# Reshaping a nanobody against a bacterial RidA family protein

The target is a bacterial RidA family protein.

Target sequence: MSQGVRVKDTLYISGQFSHDMQGEFIGAGDIERQTQQTLDNLDRVLAGFGAERSNLAYVEIYLTDVQAHFEPCVALFKRYVGAHRPAGSLIGVTGLASPEQLVEISAIAHLN

Starting nanobody, numbered sequentially along the chain: EVQLVESGGGLVQPGRSLTLSCAASGFDLDDTVFGWYRQAPGKQRELVAAIVGSFIYYADSVKGRFTISRDNAKNSIYLQMNSLRPEDTALYYCAALDLDEDRKKYWGQGTQVTVSS

A model of the two together, with the target as the first chain:
């Protein structure tokens, strides 16, 4: 499903979205549920490479409805990274791969 | 004590430019989401542009014409509005979103922008 590629000390992390460990989509119509599941999945990919959220260097957040979802999404993201401040962009799009998908997050992380 | 004070609104002709300023006191500019919203008569308030850390967002209707920026030394947030159109006419609000607890949102009083020949 989601994966990352390590090149030397850099992790390139594929866009994460709201699926559970069985691959089922979670949180249709619910931006807070989707954002939290997406962040949990991002955190799982980081852990699989022996990294943590403080290793995030660059993050792209994609939203299908920025007007409605900007505030809850950035609030949850801020809680996730805490005092860590990765670079990044937040981008509005007309749609994502899954028809009920509201959010997707891709990232680049640096080890050491 | 937090405070948001907008300035820079006015009457301008179509195609001209205007810069809005928001003096933001009492906020940690690096950890606060600042946004410019606008509301035309009879319409819902809409987010026009936002900035938090390095993240910047623009609504499709203003992308390429408006630029949001932040000056931490002056505790100020700016909206540069170029190529103004009559449909940009609205009351513009600076807003700050506190992300640490209950997502409390603070609003300025607004500054009017009128684009008319």
């Amino acid at each position: 499903m989601s994966q990352g590629v390590r090149v030397k000390d850099t992790l390139y992390i594929s866009g994460q979205f709201s699926h559970d460990m069985q691959g089922e989509f979670i949180g249709a119509g619910d931006i807070e549920r989707q954002t939290q599941q997406t962040l949990d999945n991002l955190d799982r990919v980081l852990a699989g490479f022996g990294a943590e959220r403080s290793n995030l260097a660059y993050v792209e957040i994609y939203l299908t409805d920025v007007q409605a979802h900007f505030e809850p999404c950035v609030a949850l993201f801020k809680r996730y990274v805490g005092a860590h401040r990765p670079a990044g962009s937040l981008i509005g799009v007309t749609g994502l791969a899954s028809p009920e998908q509201l959010v997707e997050i891709s990232a680049i992380a640096h080890l050491n | 004590e937090v405070q948001l004070v907008e300035s820079g609104g006015g009457l301008v002709q179509p195609g001209r430019s205007l810069t809005l300023s928001c003096a933001a006191s009492g906020f940690d500019l690096d950890d606060t989401v600042f946004g410019w919203y606008r509301q035309a008569p009879g319409k819902q308030r809409e987010l026009v542009a936002a900035i938090v850390g390095s993240f910047i967002y623009y609504a499709d209707s203003v992308k390429g014409r408006f630029t949001i920026s932040r000056d931490n030394a002056k505790n100020s947030i700016y909206l540069q509005m170029n190529s103004l159109r009559p449909e940009d006419t609205a009351l513009y609000y600076c807003a700050a979103l506190d992300l640490d607890e209950d997502r409390k949102k603070y609003w300025g009083q607004g500054t009017q922008v009128t684009v008319s020949s």

Every structure and effect below comes from a computer model's prediction and assessment of the interface, not from measurement.

## Round 1: F55->H and I56->M

In the binder's CDR2, F55 lies against the target's V59, I61, F77, G88 and S89, while I56 grazes target L90. Replacing them with histidine and methionine is predicted to diminish binding, so the starting design remains the baseline. The variant cannot be placed reliably. A polar ring may suit this greasy patch poorly, though the methionine could contribute.

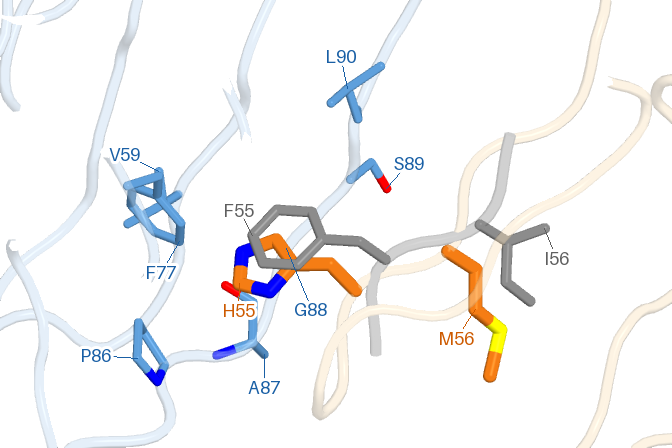
F55->H and I56->M near target V59, F77 and L90, with old side chains gray, new ones orange and target residues blue. Throughout, dashed lines are the polar contacts of just the one model drawn; only those that persist from model to model count as bonds in the text.

## Round 2: D30->N and R103->H

D30 in CDR1 forms a salt bridge with target R85. R103 in CDR3 pairs with target E32, rests on A75 and sits near the like-charged R79. Changing both is predicted to be harmless, and the baseline stands. The new residues only brush target R85 and A75, but binder D31 and V52 pick up target K78, perhaps offsetting the lost bridges.

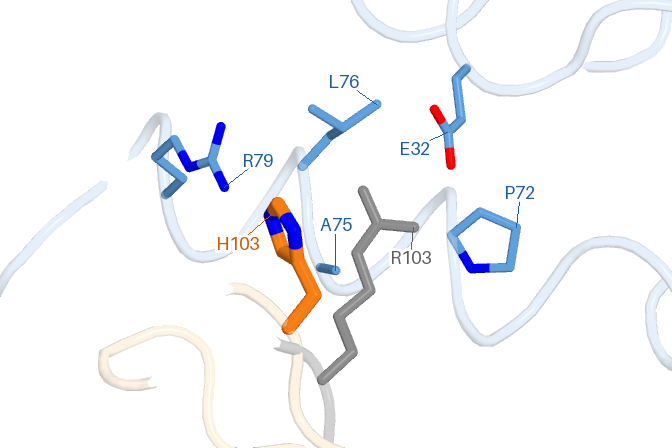
R103->H beside target E32, A75 and R79.

## Round 3: S54->D and Y57->W

In CDR2, S54 skims target P86, A87 and G88, and Y57 leans on target V66 and L90. Predicted binding holds level, and neither substitution is kept. The aspartate bridges to target R85, while tryptophan covers the same residues as tyrosine. The new charge pair may only repay the cost of shedding water.

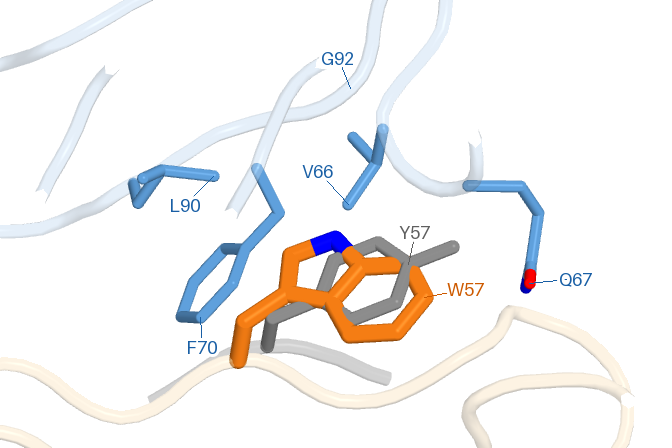
Y57->W with target V66, F70 and L90.

## Round 4: V33->M and F55->Y

V33 in CDR1 touches the target's helical F70 and V74, and binder F55 occupies the patch around target I61 and F77. Together these substitutions are predicted to be harmful. No trustworthy pose emerges, so crowding by methionine or burial of the tyrosine hydroxyl remains a guess.

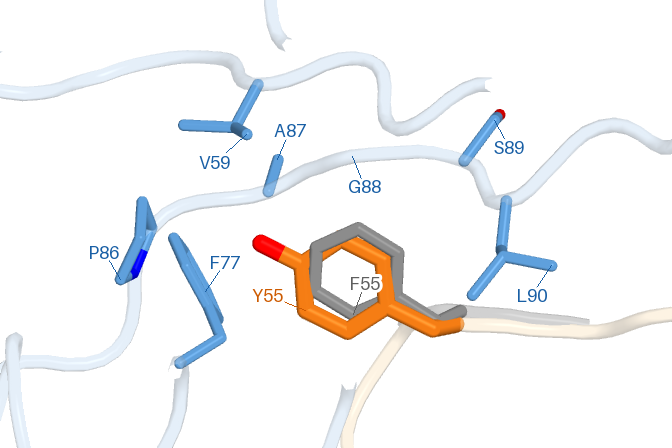
F55->Y among target V59, F77, G88 and S89.

## Round 5: D30->W

Tryptophan replaces the CDR1 aspartate that pairs with target R85. This is predicted to be harmless, but is not carried forward. The ring lies against R85, while binder L47 and K105 lose their packing with target F70 and E71. The salt bridge at position 30 appears replaceable.

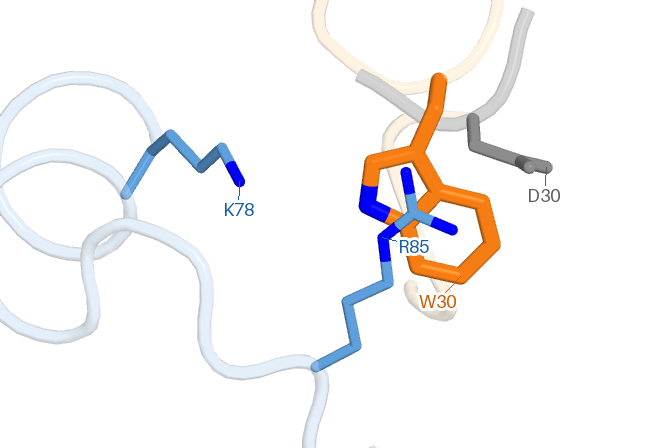
D30->W next to target K78 and R85.

## Round 6: Y57->W and E101->Y

Binder Y57 covers target V66 and L90, and E101 in CDR3 just reaches target R79. The combination is predicted to diminish binding. Tryptophan adds target F70, the new tyrosine finds no steady partner, and binder D30 loses its salt bridge. Since round 3 tolerates this tryptophan, suspicion falls on removing an acid near R79, although nothing isolates that effect.

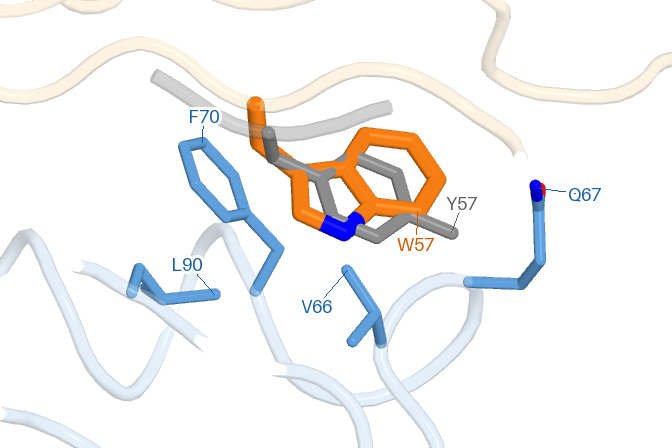
Y57->W alongside target V66, Q67, F70 and L90.

## Round 7: F55->H and Y57->R

These two CDR2 aromatics span a largely hydrophobic surface that includes target I61, F77, V66 and L90. Histidine and arginine in their place are predicted to diminish binding sharply. There is no dependable pose to inspect, but making both side chains polar plausibly undermines the burial of that surface.

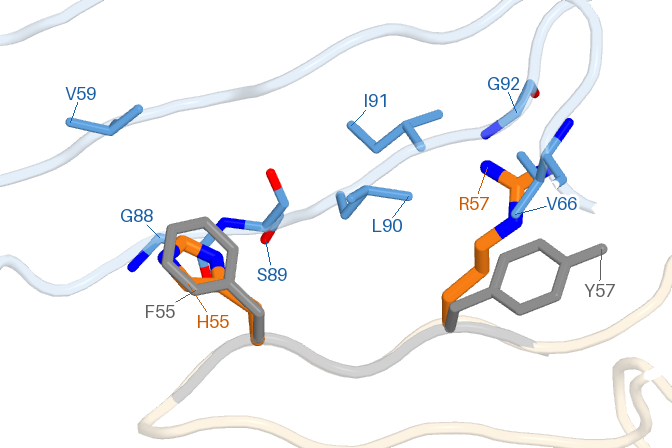
F55->H and Y57->R laid onto the earlier design's pose, near target V59, V66 and L90.

## Round 8: D28->V and R103->T

D28 in CDR1 has no stable target contact, whereas binder R103 engages target E32 and A75. The pair is predicted to leave binding about the same, so the baseline is still the starting design. Valine stays unengaged, threonine hydrogen-bonds to target R79, binder F55 adds target A87, and binder D30 loses its bridge. Relief of repulsion from R79 may balance the lost charge pairs.

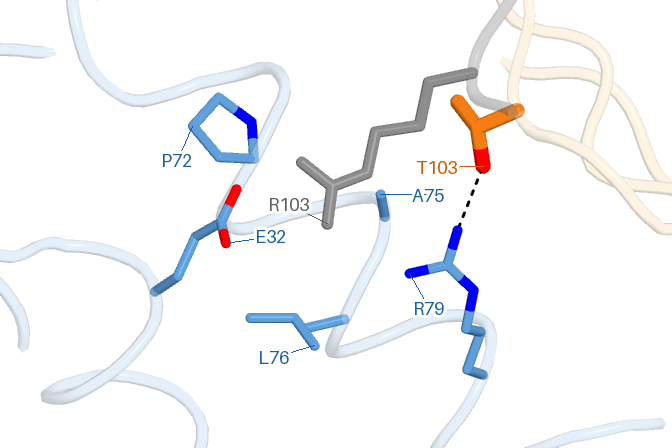
R103->T facing target E32, A75 and R79.

## Round 9: I56->L

I56 in CDR2 makes only glancing contact with target L90. Leucine here is predicted to boost binding and enters the baseline. Its own contact is just as light, but binder V52 gains target F70, binder F55 gains target A87, and binder D30 trades its bridge with target R85 for a backbone hydrogen bond. Moving the side-chain branch away from the backbone may let CDR2 settle better.

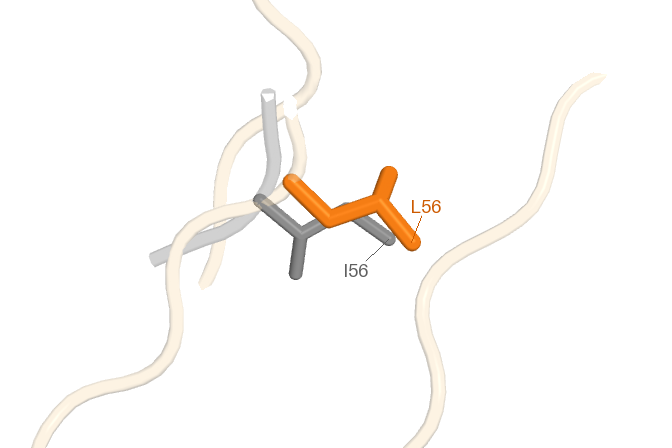
I56->L, with no target residue close enough to draw.

## Round 10: Y57->H and L97->I

Binder Y57 rests on target V66 and L90, and L97 in CDR3 on target E71. These substitutions are predicted to be very harmful. Both new residues keep the same partners, and only binder D30's hydrogen bond to target R85 disappears, so the contacts do not explain so large a drop.

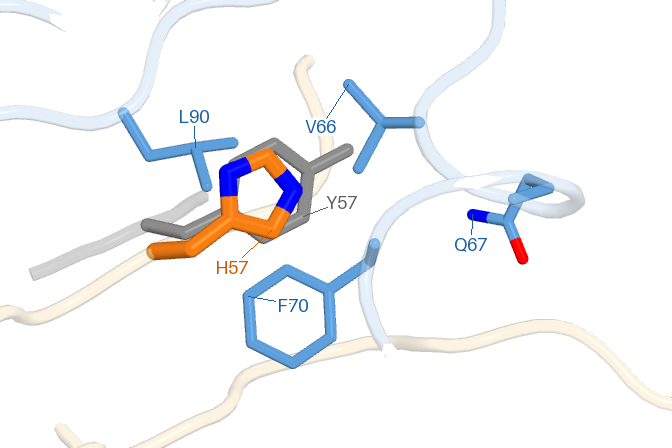
Y57->H against target V66, F70 and L90.

## Round 11: S54->W and R103->I

Binder S54 now hydrogen-bonds to the backbone of target P86, while binder R103 still pairs with target E32. Substituting both is predicted to diminish binding. Tryptophan keeps the P86 bond and spreads over target R85 to A87, isoleucine meets target E71 and P72, and binder L99 adds target V74. The extra packing apparently cannot make up for losing the E32 bridge and binder D30's hydrogen bond, or for possible crowding at position 54.

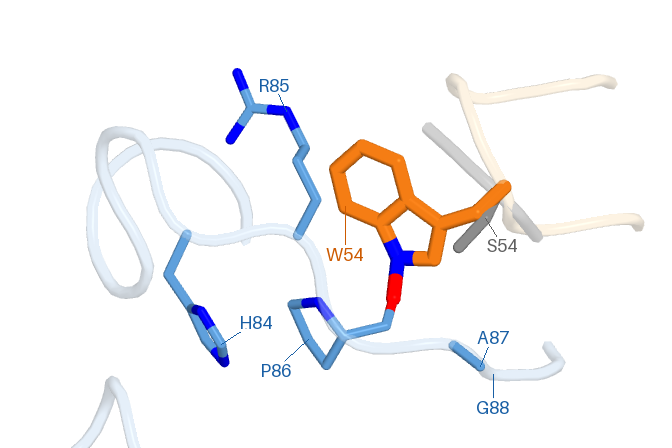
S54->W along target R85, P86 and A87.

## Round 12: A50->K and S54->I

In CDR2, A50 sits against target F70, and S54 bonds to target P86. A steep fall in binding is predicted for this pair. Lysine bridges to target E71, and isoleucine contacts target A87 and G88. Despite added packing nearby, binder Y37 loses its hydrogen bond to E71, and binder D30 and D31 lose their links to target R85. The larger side chains probably shift the fit.

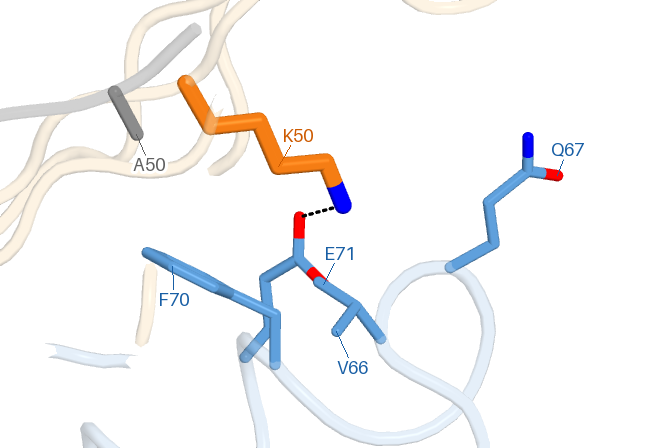
A50->K near target F70 and E71.

## Round 13: D30->K and Y57->V

Binder D30 has a backbone hydrogen bond with target R85, and binder Y57 lies on target V66 and L90. The substitutions are predicted to be harmless, leaving the round 9 baseline in place. Lysine preserves the bond, and valine touches target F70 and L90. Position 57 seems to need hydrophobic contact more than a ring.

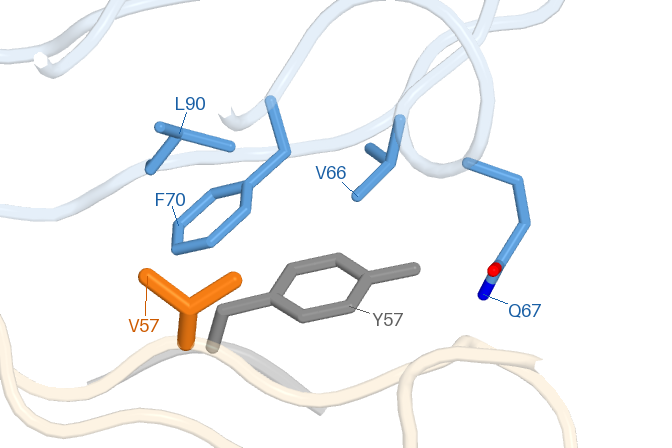
Y57->V beside target V66, F70 and L90.

## Round 14: V52->F and F55->L

V52 in CDR2 contacts target F70 and V74, while binder F55 fills the patch lined by target V59, I61, F77 and A87 to S89. This pair is predicted to boost binding greatly, and both join the baseline.

The new phenylalanine lies along target K78 and R85, and leucine retains target I61, F77, G88 and S89. Binder S54 exchanges its bond to target P86 for contact with A87 and a backbone-to-backbone bond with G88. Binder D31 gains a backbone bond to target K78, while binder Y37 and L99 give up contacts with target E71 and K78. The smaller leucine may let CDR2 approach the target strand as phenylalanine fills the neighboring space, but their shares cannot be separated.

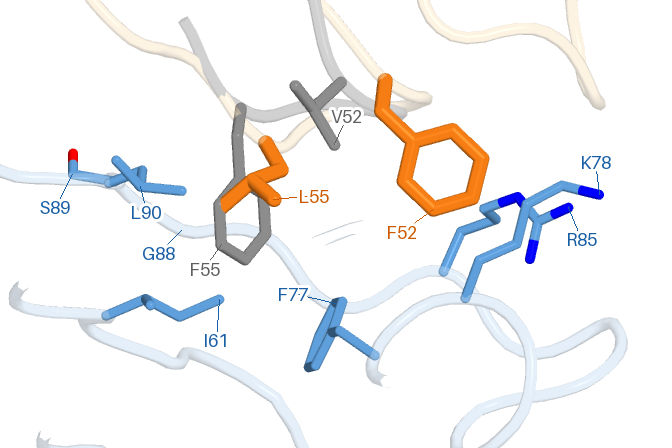
V52->F and F55->L amid target I61, F77, K78, R85 and G88.

## Round 15: L29->F and S54->G

L29 in CDR1 has no persistent target contact, while binder S54 touches target A87 and pairs with the backbone of G88. Together the substitutions are predicted to be helpful, and both are kept. Phenylalanine remains unengaged, glycine keeps only the G88 bond, and binder D31 loses its backbone bond to target K78. Contacts alone do not explain the gain. Glycine might ease the backbone pairing, or phenylalanine might brace CDR1.

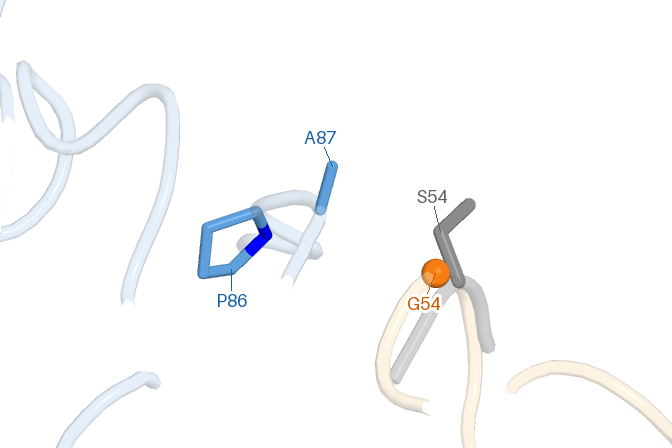
S54->G next to target P86 and A87.

## Round 16: D30->S and D31->R

In CDR1, D30 holds its backbone bond with target R85, and D31 bridges to both target K78 and R85. Replacing them is predicted to be harmless, and the baseline is unchanged. Serine keeps the bond, while arginine forms a backbone bond to K78 despite their like charges, which may compensate for the missing bridges.

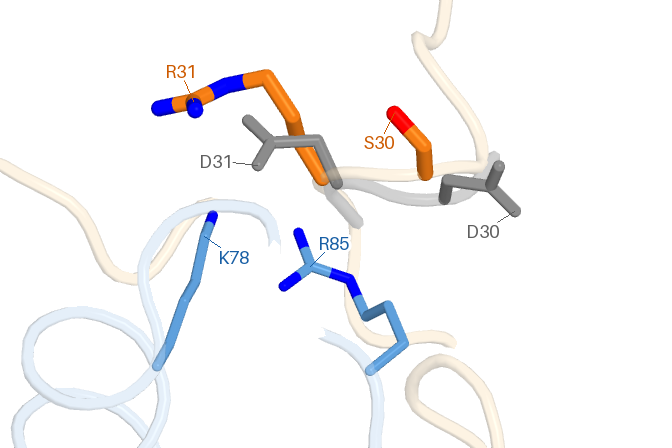
D30->S and D31->R with target K78 and R85.

## The final design

The best design comes from round 15 and carries L29->F, V52->F, S54->G, F55->L and I56->L. It is predicted to bind far better than the start, with a confidently modelled interface.

Final sequence: EVQLVESGGGLVQPGRSLTLSCAASGFDFDDTVFGWYRQAPGKQRELVAAIFGGLLYYADSVKGRFTISRDNAKNSIYLQMNSLRPEDTALYYCAALDLDEDRKKYWGQGTQVTVSS

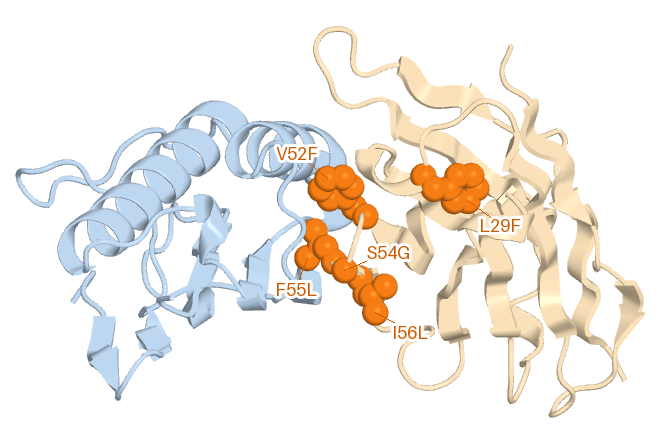
The whole final complex, with the target pale blue, the binder pale orange and side chains that differ from the start as orange spheres.

## What this target wants from a binder

The predictions favor a CDR2 that pairs with the target's strand, with binder G54 and L56 bonding backbone to backbone with target G88, and L56 also with target L90. Around that pairing they favor leucine at 55, against target I61 and F77, together with phenylalanine at 52, against target F77, K78 and R85. Position 57 appears to want a largely hydrophobic side chain over target L90. Binder V33, A50, L97 and the framework's L47 complete a nonpolar cluster around target F70.

Charge pairs look more negotiable. Binder D31 and D100 meet target K78, binder R103 meets target E32, and binder K105 meets target E71, yet positions 30, 31 and 103 can each lose their salt bridges with little predicted net cost.

The predictions argue against more polar residues at 55, histidine or arginine at 57, bulky hydrophobes at 54, and long side chains at 33 or 50. Each of these warnings comes from paired substitutions, so it remains an inference. More contacts alone do not improve predicted binding, and a close backbone fit with well-sized hydrophobic side chains seems to matter more.